Interviewer: The target is archaeal elongation factor 1-beta, possibly a single domain of it: MAQVIVTLSIMPSSPDDDLDAIEESAKEKIKAFDGELAKSERKPVAFGLKSIELIFTMDEKKGSTDELESEISQIENVNSVSVTDVRRMFG

The starting binder is a nanobody, numbered sequentially rather than by an antibody scheme: EVQLQASGGGLVQAGGSLRLSCAASRSLDDFLVMGWYRQAPGKQRELVASILLAGAMNYPDSVKGRFAISRDNAENTVYLQMNSLKPEDTAVYYCNTIDDDGEGFWGQGTQVTVSS

Folding the sequences together gives this model.
């Protein structure tokens, strides 16, 4: 049972966007992807804008996260989504 | 630096129970993943339980329903409750954590021996 830990960084379109709504939608997409959330947090970027960081685990055999990133990027008020880190859970 | 101290192993008859403890030198909130692995002689180390910071738990089929992982944040301690033990559960058990930076830490092993 080999799992990986993936970090997603989600950039909202403006400082006024509803981060709670974006985060909730993104978590639903992760769950539908068969991922399991480990942690969420908000990080200041600039000028009142905060990114949403979601850290989740998934089965290594699932392969690419491209489809998940595409689905999250289509959430209302999301400017961009990127994977910033991928690591094996246990070595 | 993170120090993990595993304890609670021993000799037990088949059908018995043991509770393993893993005391961490830092708050458990610093770890994304906490888990238990085991290794029998001549075998590869295998996961037996994990718990994520957000609370999701994972078990392989070989122990599901018999083993339970839990944590006590006040004591910085992760537990593995092992019930209905079988001779094939005989192994050295290791606790492991992965912190926010993705760095992994291992405790020293504790021997569990299940006699028939």
């Amino acid at each position: 049972m080999a799992q990986v830990i993936v970090t997603l960084s989600i950039m909202p379109s403006s400082p006024d966007d509803d981060l709670d709504a974006i985060e909730e939608s993104a978590k639903e997409k992760i769950k539908a992807f068969d991922g399991e959330l480990a942690k969420s947090e908000r990080k200041p970027v600039a000028f009142g804008l905060k990114s949403i960081e979601l850290i989740f685990t998934m089965d290594e055999k699932k392969g690419s996260t491209d489809e998940l990133e595409s689905e999250i990027s289509q959430i209302e008020n999301v400017n961009s989504v990127s994977v910033t880190d991928v690591r094996r859970m246990f070595g | 630096e993170v120090q993990l101290q595993a304890s609670g192993g021993g000799l037990v008859q088949a059908g018995g129970s043991l509770r393993l403890s893993c005391a961490a030198s830092r708050s458990l909130d610093d770890f994304l993943v906490m888990g238990w692995y085991r290794q029998a002689p001549g075998k590869q180390r295998e996961l037996v339980a994990s718990i994520l910071l957000a609370g999701a738990m994972n078990y392989p089929d070989s122990v599901k329903g018999r083993f339970a992982i839990s944590r006590d944040n006040a004591e910085n301690t992760v537990y593995l409750q092992m019930n209905s033990l079988k001779p094939e559960d005989t192994a050295v058990y290791y606790c492991n954590t992965i912190d926010d930076d993705g760095e992994g830490f291992w405790g020293q092993g504790t021997q569990v021996t299940v006699s028939s």

Where do they meet?

Designer: On a set of target strands and a neighbouring loop. The binder's CDR2 lies along target Glu36, Ala38 and Lys39, its Asp100 forms a salt bridge with Lys39, and its Val33, Tyr37 and Ile98 gather around target Met89 and Phe90. All structures and binding effects here are inferred by computation, not observed.

Interviewer: Is V33K+D100A+G102S predicted to bind better, worse or the same as the start?

Designer: Worse. Binder Val33 originally touches target Met89, Asp100 pairs with Lys39, and Gly102 grazes Arg87. Placing charge beside methionine or removing the salt bridge could hurt, but the new arrangement is uncertain. The start remains the incumbent.

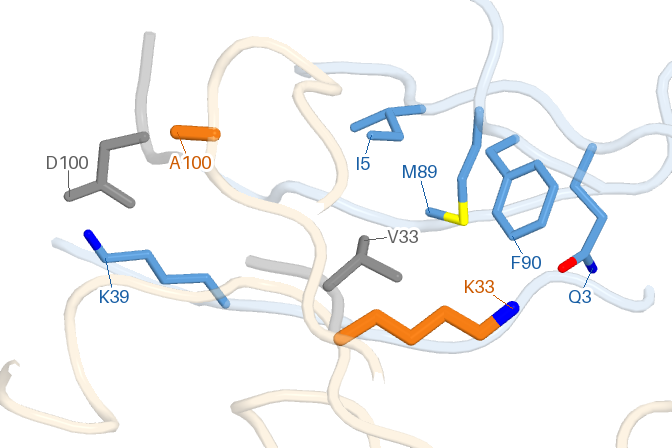
V33K+D100A near target Lys39, Met89 and Phe90, with old side chains gray, new ones orange and target residues blue. Here and below, any dashes link polar atoms that lie close in one sampled model; the discussion ignores those that don't recur across predictions.

Interviewer: Describe the predicted binding consequence of L32F+Y59F.

Designer: Decline, and a large one. In CDR1, Leu32 rests against target Lys39 and Ile55, while binder Tyr59 has no stable partner. A ring may be too bulky at 32, though the design has no reliable placement and either mutation could contribute.

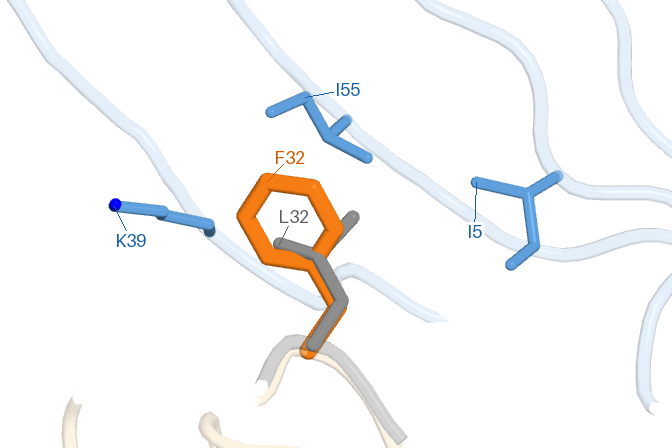
L32F beside target Ile5, Lys39 and Ile55.

Interviewer: Does L52I impair modelled binding?

Designer: Yes, severely. Leu52 in CDR2 fits against target Glu36, Ala38 and Thr57, and with isoleucine no convincing complex emerges. Isoleucine is similarly hydrophobic but branches nearer the backbone, so shape probably matters here.

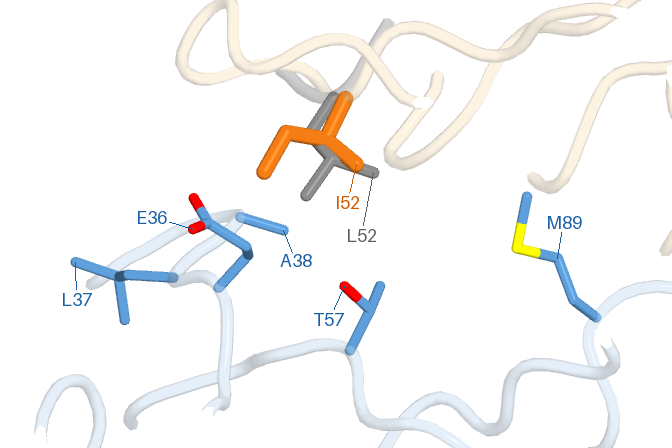
L52I beside target Glu36, Ala38 and Thr57.

Interviewer: Does L32I+A54S+D100L reduce predicted binding?

Designer: Yes, greatly. It alters the binder's contact with target Lys39 and Ile55, puts a polar group where Ala54 meets target Ala38, and removes the charge facing Lys39. Without a dependable structure, I cannot divide the blame.

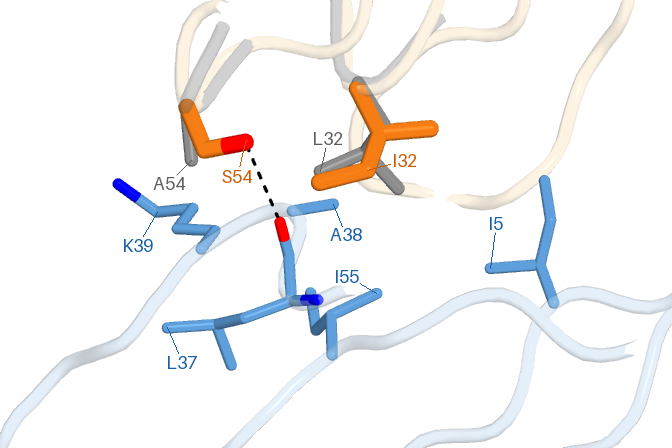
L32I+A54S near target Ala38, Lys39 and Ile55.

Interviewer: How is L32D+A56G expected to compare with the incumbent?

Designer: Far worse, with no settled docking. Aspartate might seem suited to target Lys39, but it would also face hydrophobic Ile55. In CDR2, glycine removes the methyl group of Ala56, which lies against target Glu36. Either could be costly.

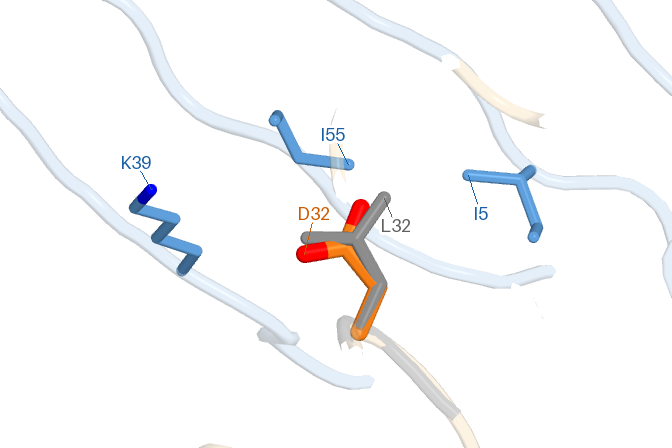
L32D laid onto the earlier design's pose, near target Ile5, Lys39 and Ile55.

Interviewer: A verdict on the modelled effect of L32M?

Designer: Decline, a steep one. The new contacts are unresolved, but flexible, unbranched methionine may fit target Lys39 and Ile55 less well than leucine. Being hydrophobic is apparently not enough at this position.

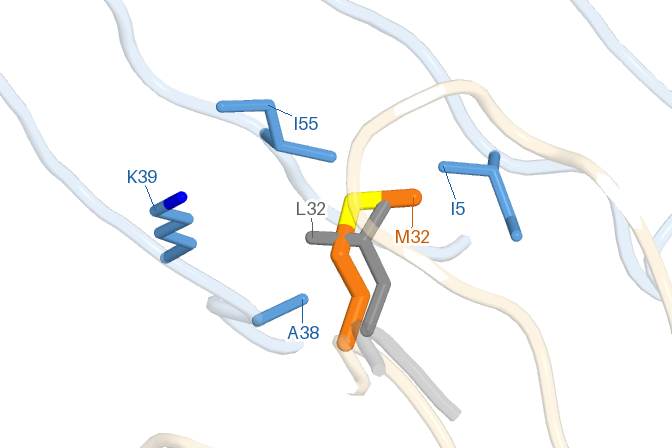
L32M beside target Ile5, Lys39 and Ile55.

Interviewer: Is L53F+Y59I predicted to impair binding?

Designer: No, it is left about intact. Phenylalanine at CDR2 position 53 leans on target Lys39 as leucine does, and position 59 still lacks a steady partner. Elsewhere, binder Asp29 and Arg45 gain contacts with Lys39 and Phe90, while Asp100 nears the target's like-charged Glu41. These shifts may offset one another, and neither mutation is kept.

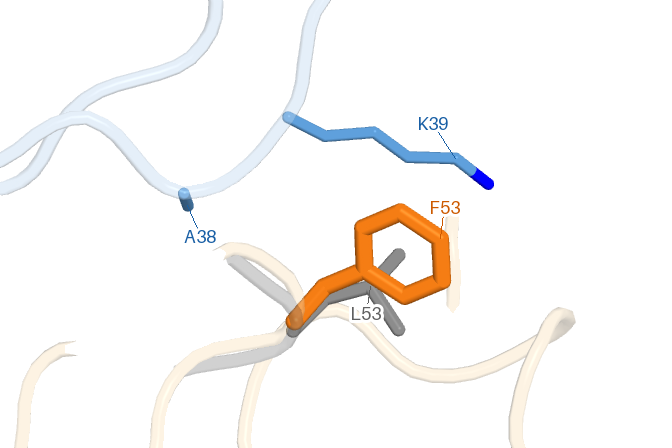
L53F beside target Ala38 and Lys39.

Interviewer: Does L52F+A54L reduce computed binding?

Designer: Yes, sharply. Both original binder residues sit against target Ala38, and Ala54 hydrogen-bonds to it backbone to backbone. Larger side chains could prevent that close approach, although the design cannot be positioned reliably.

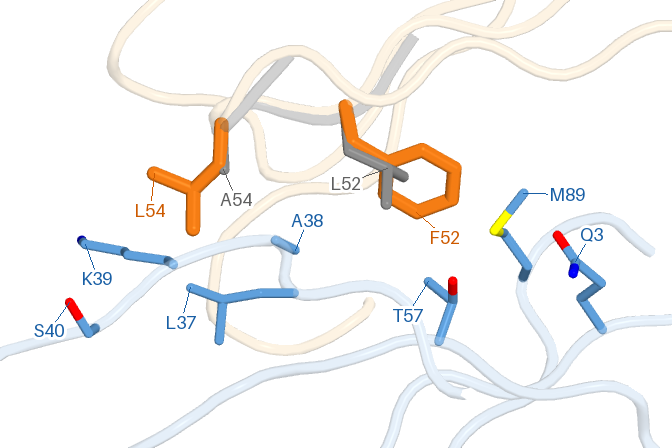
L52F+A54L laid onto the earlier design's pose, near target Leu37, Ala38 and Thr57.

Interviewer: Is G102R better, worse or the same in the predictions?

Designer: Better. Glycine in CDR3 only brushes target Arg87. Arginine lies against that residue, hydrogen-bonds to target Thr7 and forms a salt bridge with Asp85. Its reach and polar tip seem to outweigh losing binder Asp101's backbone bond to Arg87 and bringing Asp100 near target Glu41. This becomes the incumbent.

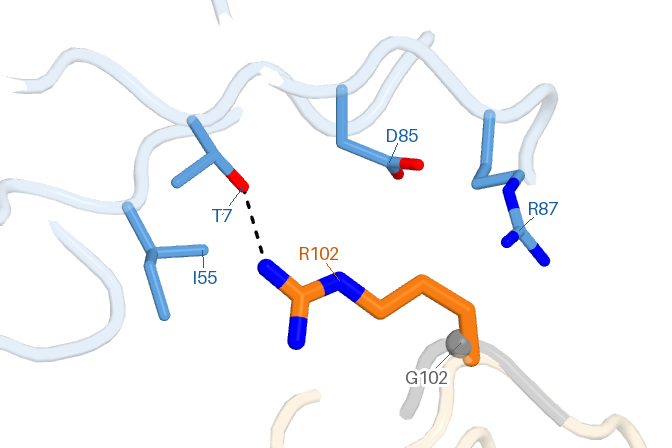
G102R among target Thr7, Asp85 and Arg87.

Interviewer: Sum up the predicted effect of R102V.

Designer: Decline, by a wide margin. Valine still touches target Arg87, and binder Asp101 recovers its bond, but the links to target Thr7 and Asp85 vanish. A short, nonpolar side chain cannot supply them, so Arg102 stays.

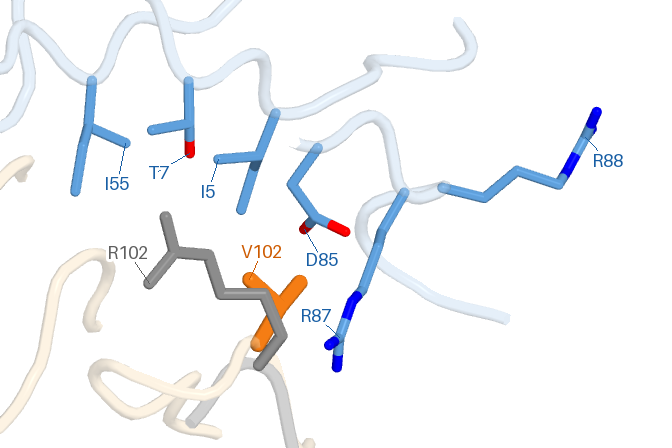
R102V among target Thr7, Asp85 and Arg87.

Interviewer: Does L32I+S50F impair expected binding?

Designer: No, it stays about level. Binder residue 32 keeps target Lys39 and trades Ile55 for Ile5. In CDR2, Ser50 has no lasting contact, whereas phenylalanine reaches target Gln3 and Met89. The contacts do not explain why that brings no gain, and the incumbent stands.

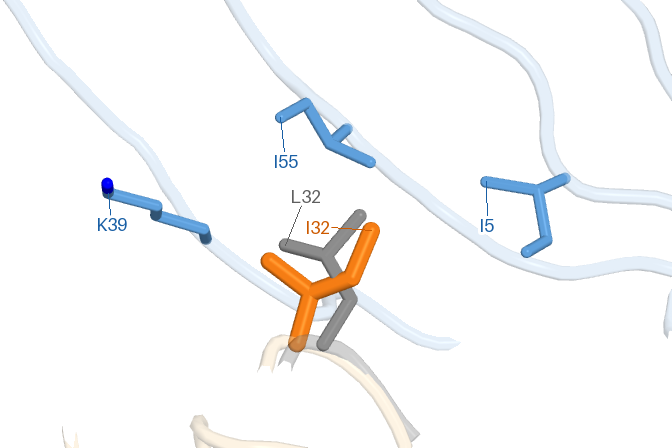
L32I beside target Ile5, Lys39 and Ile55.

Interviewer: Does L53Y+N58K+G104Y reduce modelled binding?

Designer: No, it increases it. Where Gly104 in CDR3 makes no steady contact, tyrosine spreads over target Arg87, Phe90 and Gly91 and hydrogen-bonds to the Arg88 backbone. Binder Tyr53 keeps the Lys39 contact, and Lys58 firms up a marginal one with target Gln3. Binder Asp29 and Arg102 gain backbone bonds to Lys39 and Arg87, though Arg102 loses its salt bridge. Tyr104 adds the most conspicuous contacts, but its effect is not isolated. All three mutations carry forward.

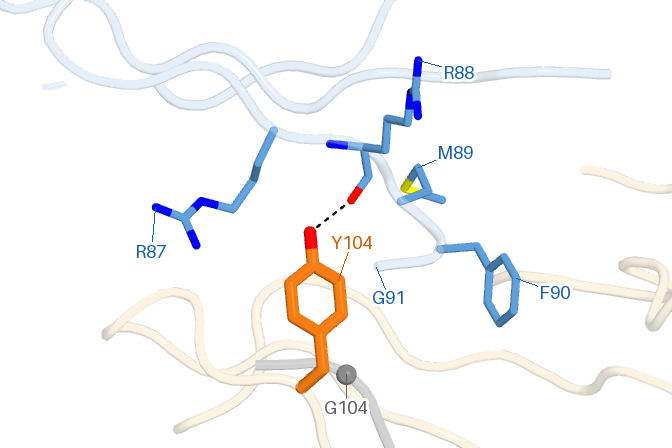
G104Y beside target Arg87, Arg88, Phe90 and Gly91.

Interviewer: Is A54G+R102G computed to be better than that incumbent, worse or the same?

Designer: Far worse. Both glycines retain their backbone bonds, yet position 54 stops packing against target Ala38, and 102 gives up the Thr7 bond and its packing with Ile55 and Arg87. Binder Asp29 also loses its bond to Lys39. Backbone bonding alone appears insufficient.

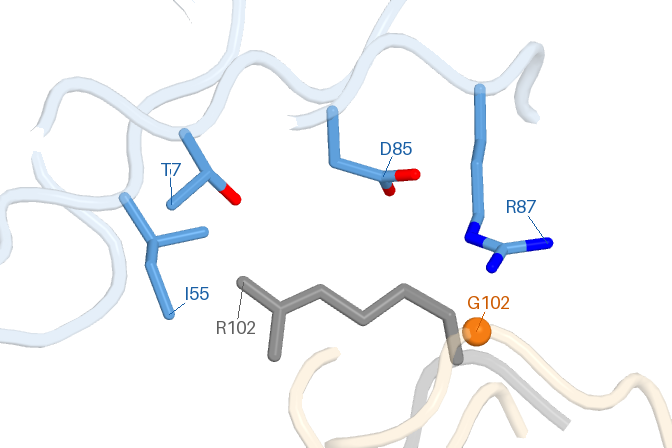
R102G among target Thr7, Ile55 and Arg87.

Interviewer: What is predicted for L52I+Y53H?

Designer: Decline, a major one. Histidine preserves tyrosine's contact with target Lys39, and binder Leu47 picks up target Met1. Ile52 keeps target Glu36 and Ala38 but misses Thr57, which may also explain the earlier result for L52I alone.

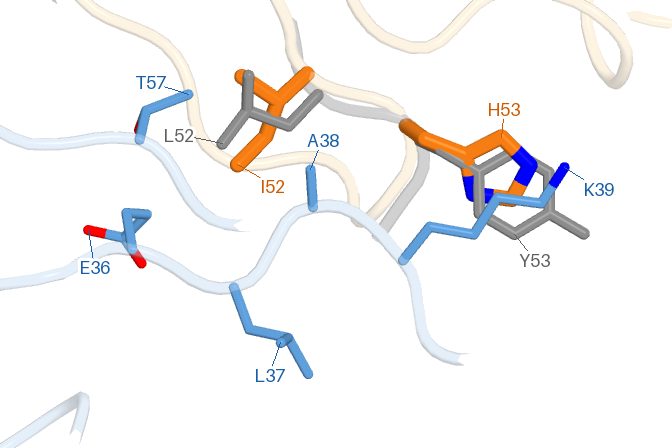
L52I+Y53H near target Glu36, Ala38, Lys39 and Thr57.

Interviewer: On the present incumbent, does L32I+S50F impair predicted binding?

Designer: No, it improves it. Ser50 only skims target Met89, while Phe50 nestles among Met1, Gln3 and Met89, and methionines suit an aromatic ring. Binder Ile32 keeps target Ile55 and releases Lys39. Binder Leu47 and Ala54 gain target Met1 and Leu37, and Tyr53 adds a backbone bond with Ala38, although Lys58 leaves Gln3. Both mutations are kept. Since this pair is roughly neutral without L53Y+N58K+G104Y, its value seems to depend on that background.

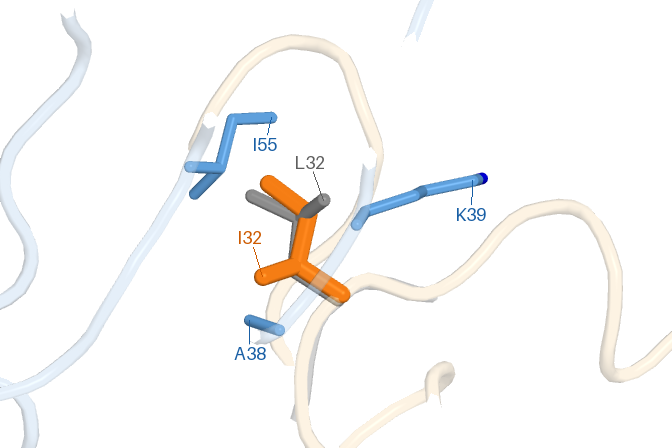
L32I beside target Ala38, Lys39 and Ile55.

Interviewer: Is F50M+Y59R expected to reduce binding?

Designer: Yes, it is. Binder Met50 holds target Met89 but loses Met1 and Gln3, perhaps for want of the ring's breadth. Arg59 drops tyrosine's faint contact with Met1, and the incumbent's salt bridge from Lys58 to target Glu36 disappears.

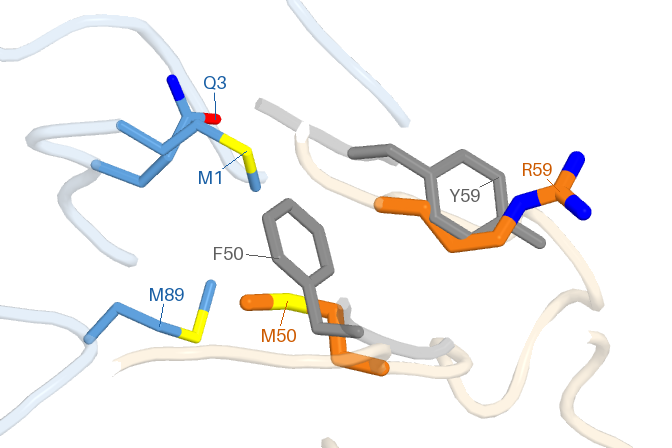
F50M+Y59R near target Met1, Gln3 and Met89.

Interviewer: Better, worse or the same for K58T+R102G?

Designer: Far worse, by prediction. Binder Thr58 still meets target Met1 but lacks lysine's reach and charge for Glu36. Gly102 keeps only the backbone bond to target Arg87, losing Thr7 and Ile55. Binder Phe50 and Tyr104 also shed contacts, and Ile32's gains with target Ile5 and Lys39 evidently do not compensate.

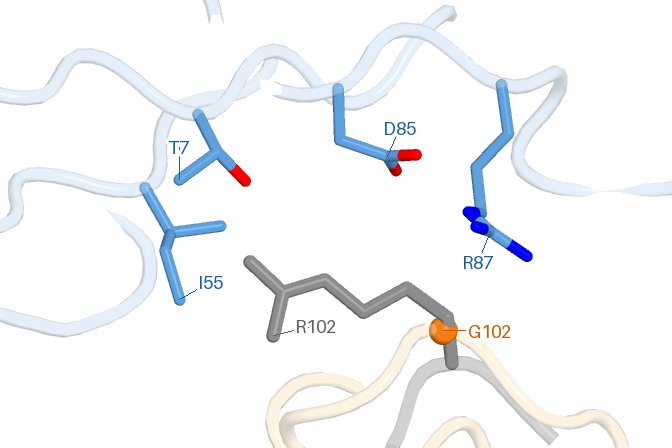
R102G near target Thr7, Ile55, Asp85 and Arg87.

Interviewer: Give me a verdict on the computed effect of L52I+D100L.

Designer: Decline, again large. Binder Ile52 loses target Thr57, and Leu100 touches Lys39 without aspartate's charge pairing. CDR2 also loses Tyr53's backbone bond to target Ala38 and Ala54's contact with Leu37, suggesting a looser fit along that strand.

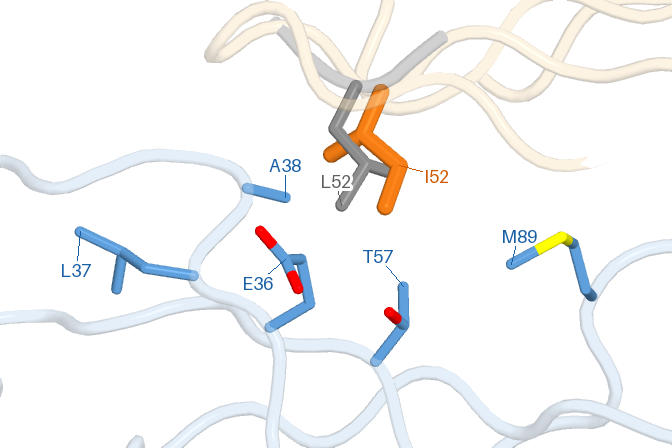
L52I near target Glu36, Leu37, Ala38 and Thr57.

Interviewer: Which design comes out best overall?

Designer: The one carrying L32I+S50F+L53Y+N58K+G102R+G104Y. It has a confidently modelled interface and is predicted to bind far better than the start.

Its sequence is: EVQLQASGGGLVQAGGSLRLSCAASRSLDDFIVMGWYRQAPGKQRELVAFILYAGAMKYPDSVKGRFAISRDNAENTVYLQMNSLKPEDTAVYYCNTIDDDREYFWGQGTQVTVSS

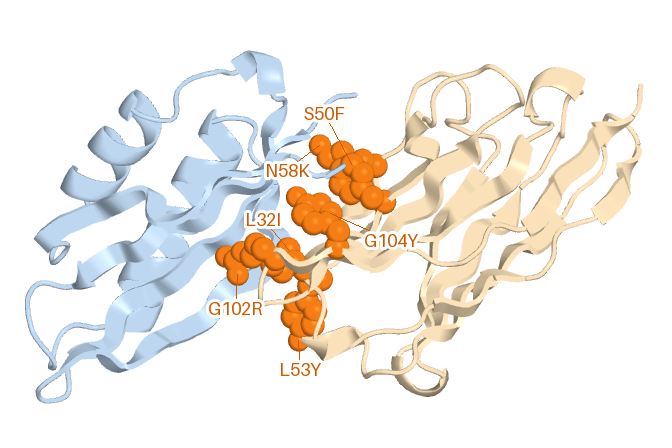
The whole final complex, with the target pale blue, the binder pale orange and side chains that differ from the start as orange spheres.

Interviewer: What does this target want from a binder?

Designer: The predictions favor a CDR2 held close to the target strand, with backbone bonds to Ala38, a small alanine at binder position 54 and a leucine at 52 that reaches target Thr57. At binder position 102 they favor arginine, long enough to lie along target Arg87 and bond to Thr7. Its salt bridge with Asp85 seems dispensable.

Aromatic residues at binder positions 50 and 104 are favored for covering the target's two chain ends, though both are supported only in combinations. Around them, binder Val33 and Ile98 meet target Met89, and framework Tyr37, Arg45 and Trp106 meet Phe90. Binder Lys58 and Asp100 supply opposite charges for target Glu36 and Lys39.

The predictions argue against isoleucine at binder position 52, glycine or valine at 102, and methionine at 32, where leucine or isoleucine serves. Less directly, they discourage enlarging 52 and 54 together, putting a ring or a charge at 32, and removing the charge at 100.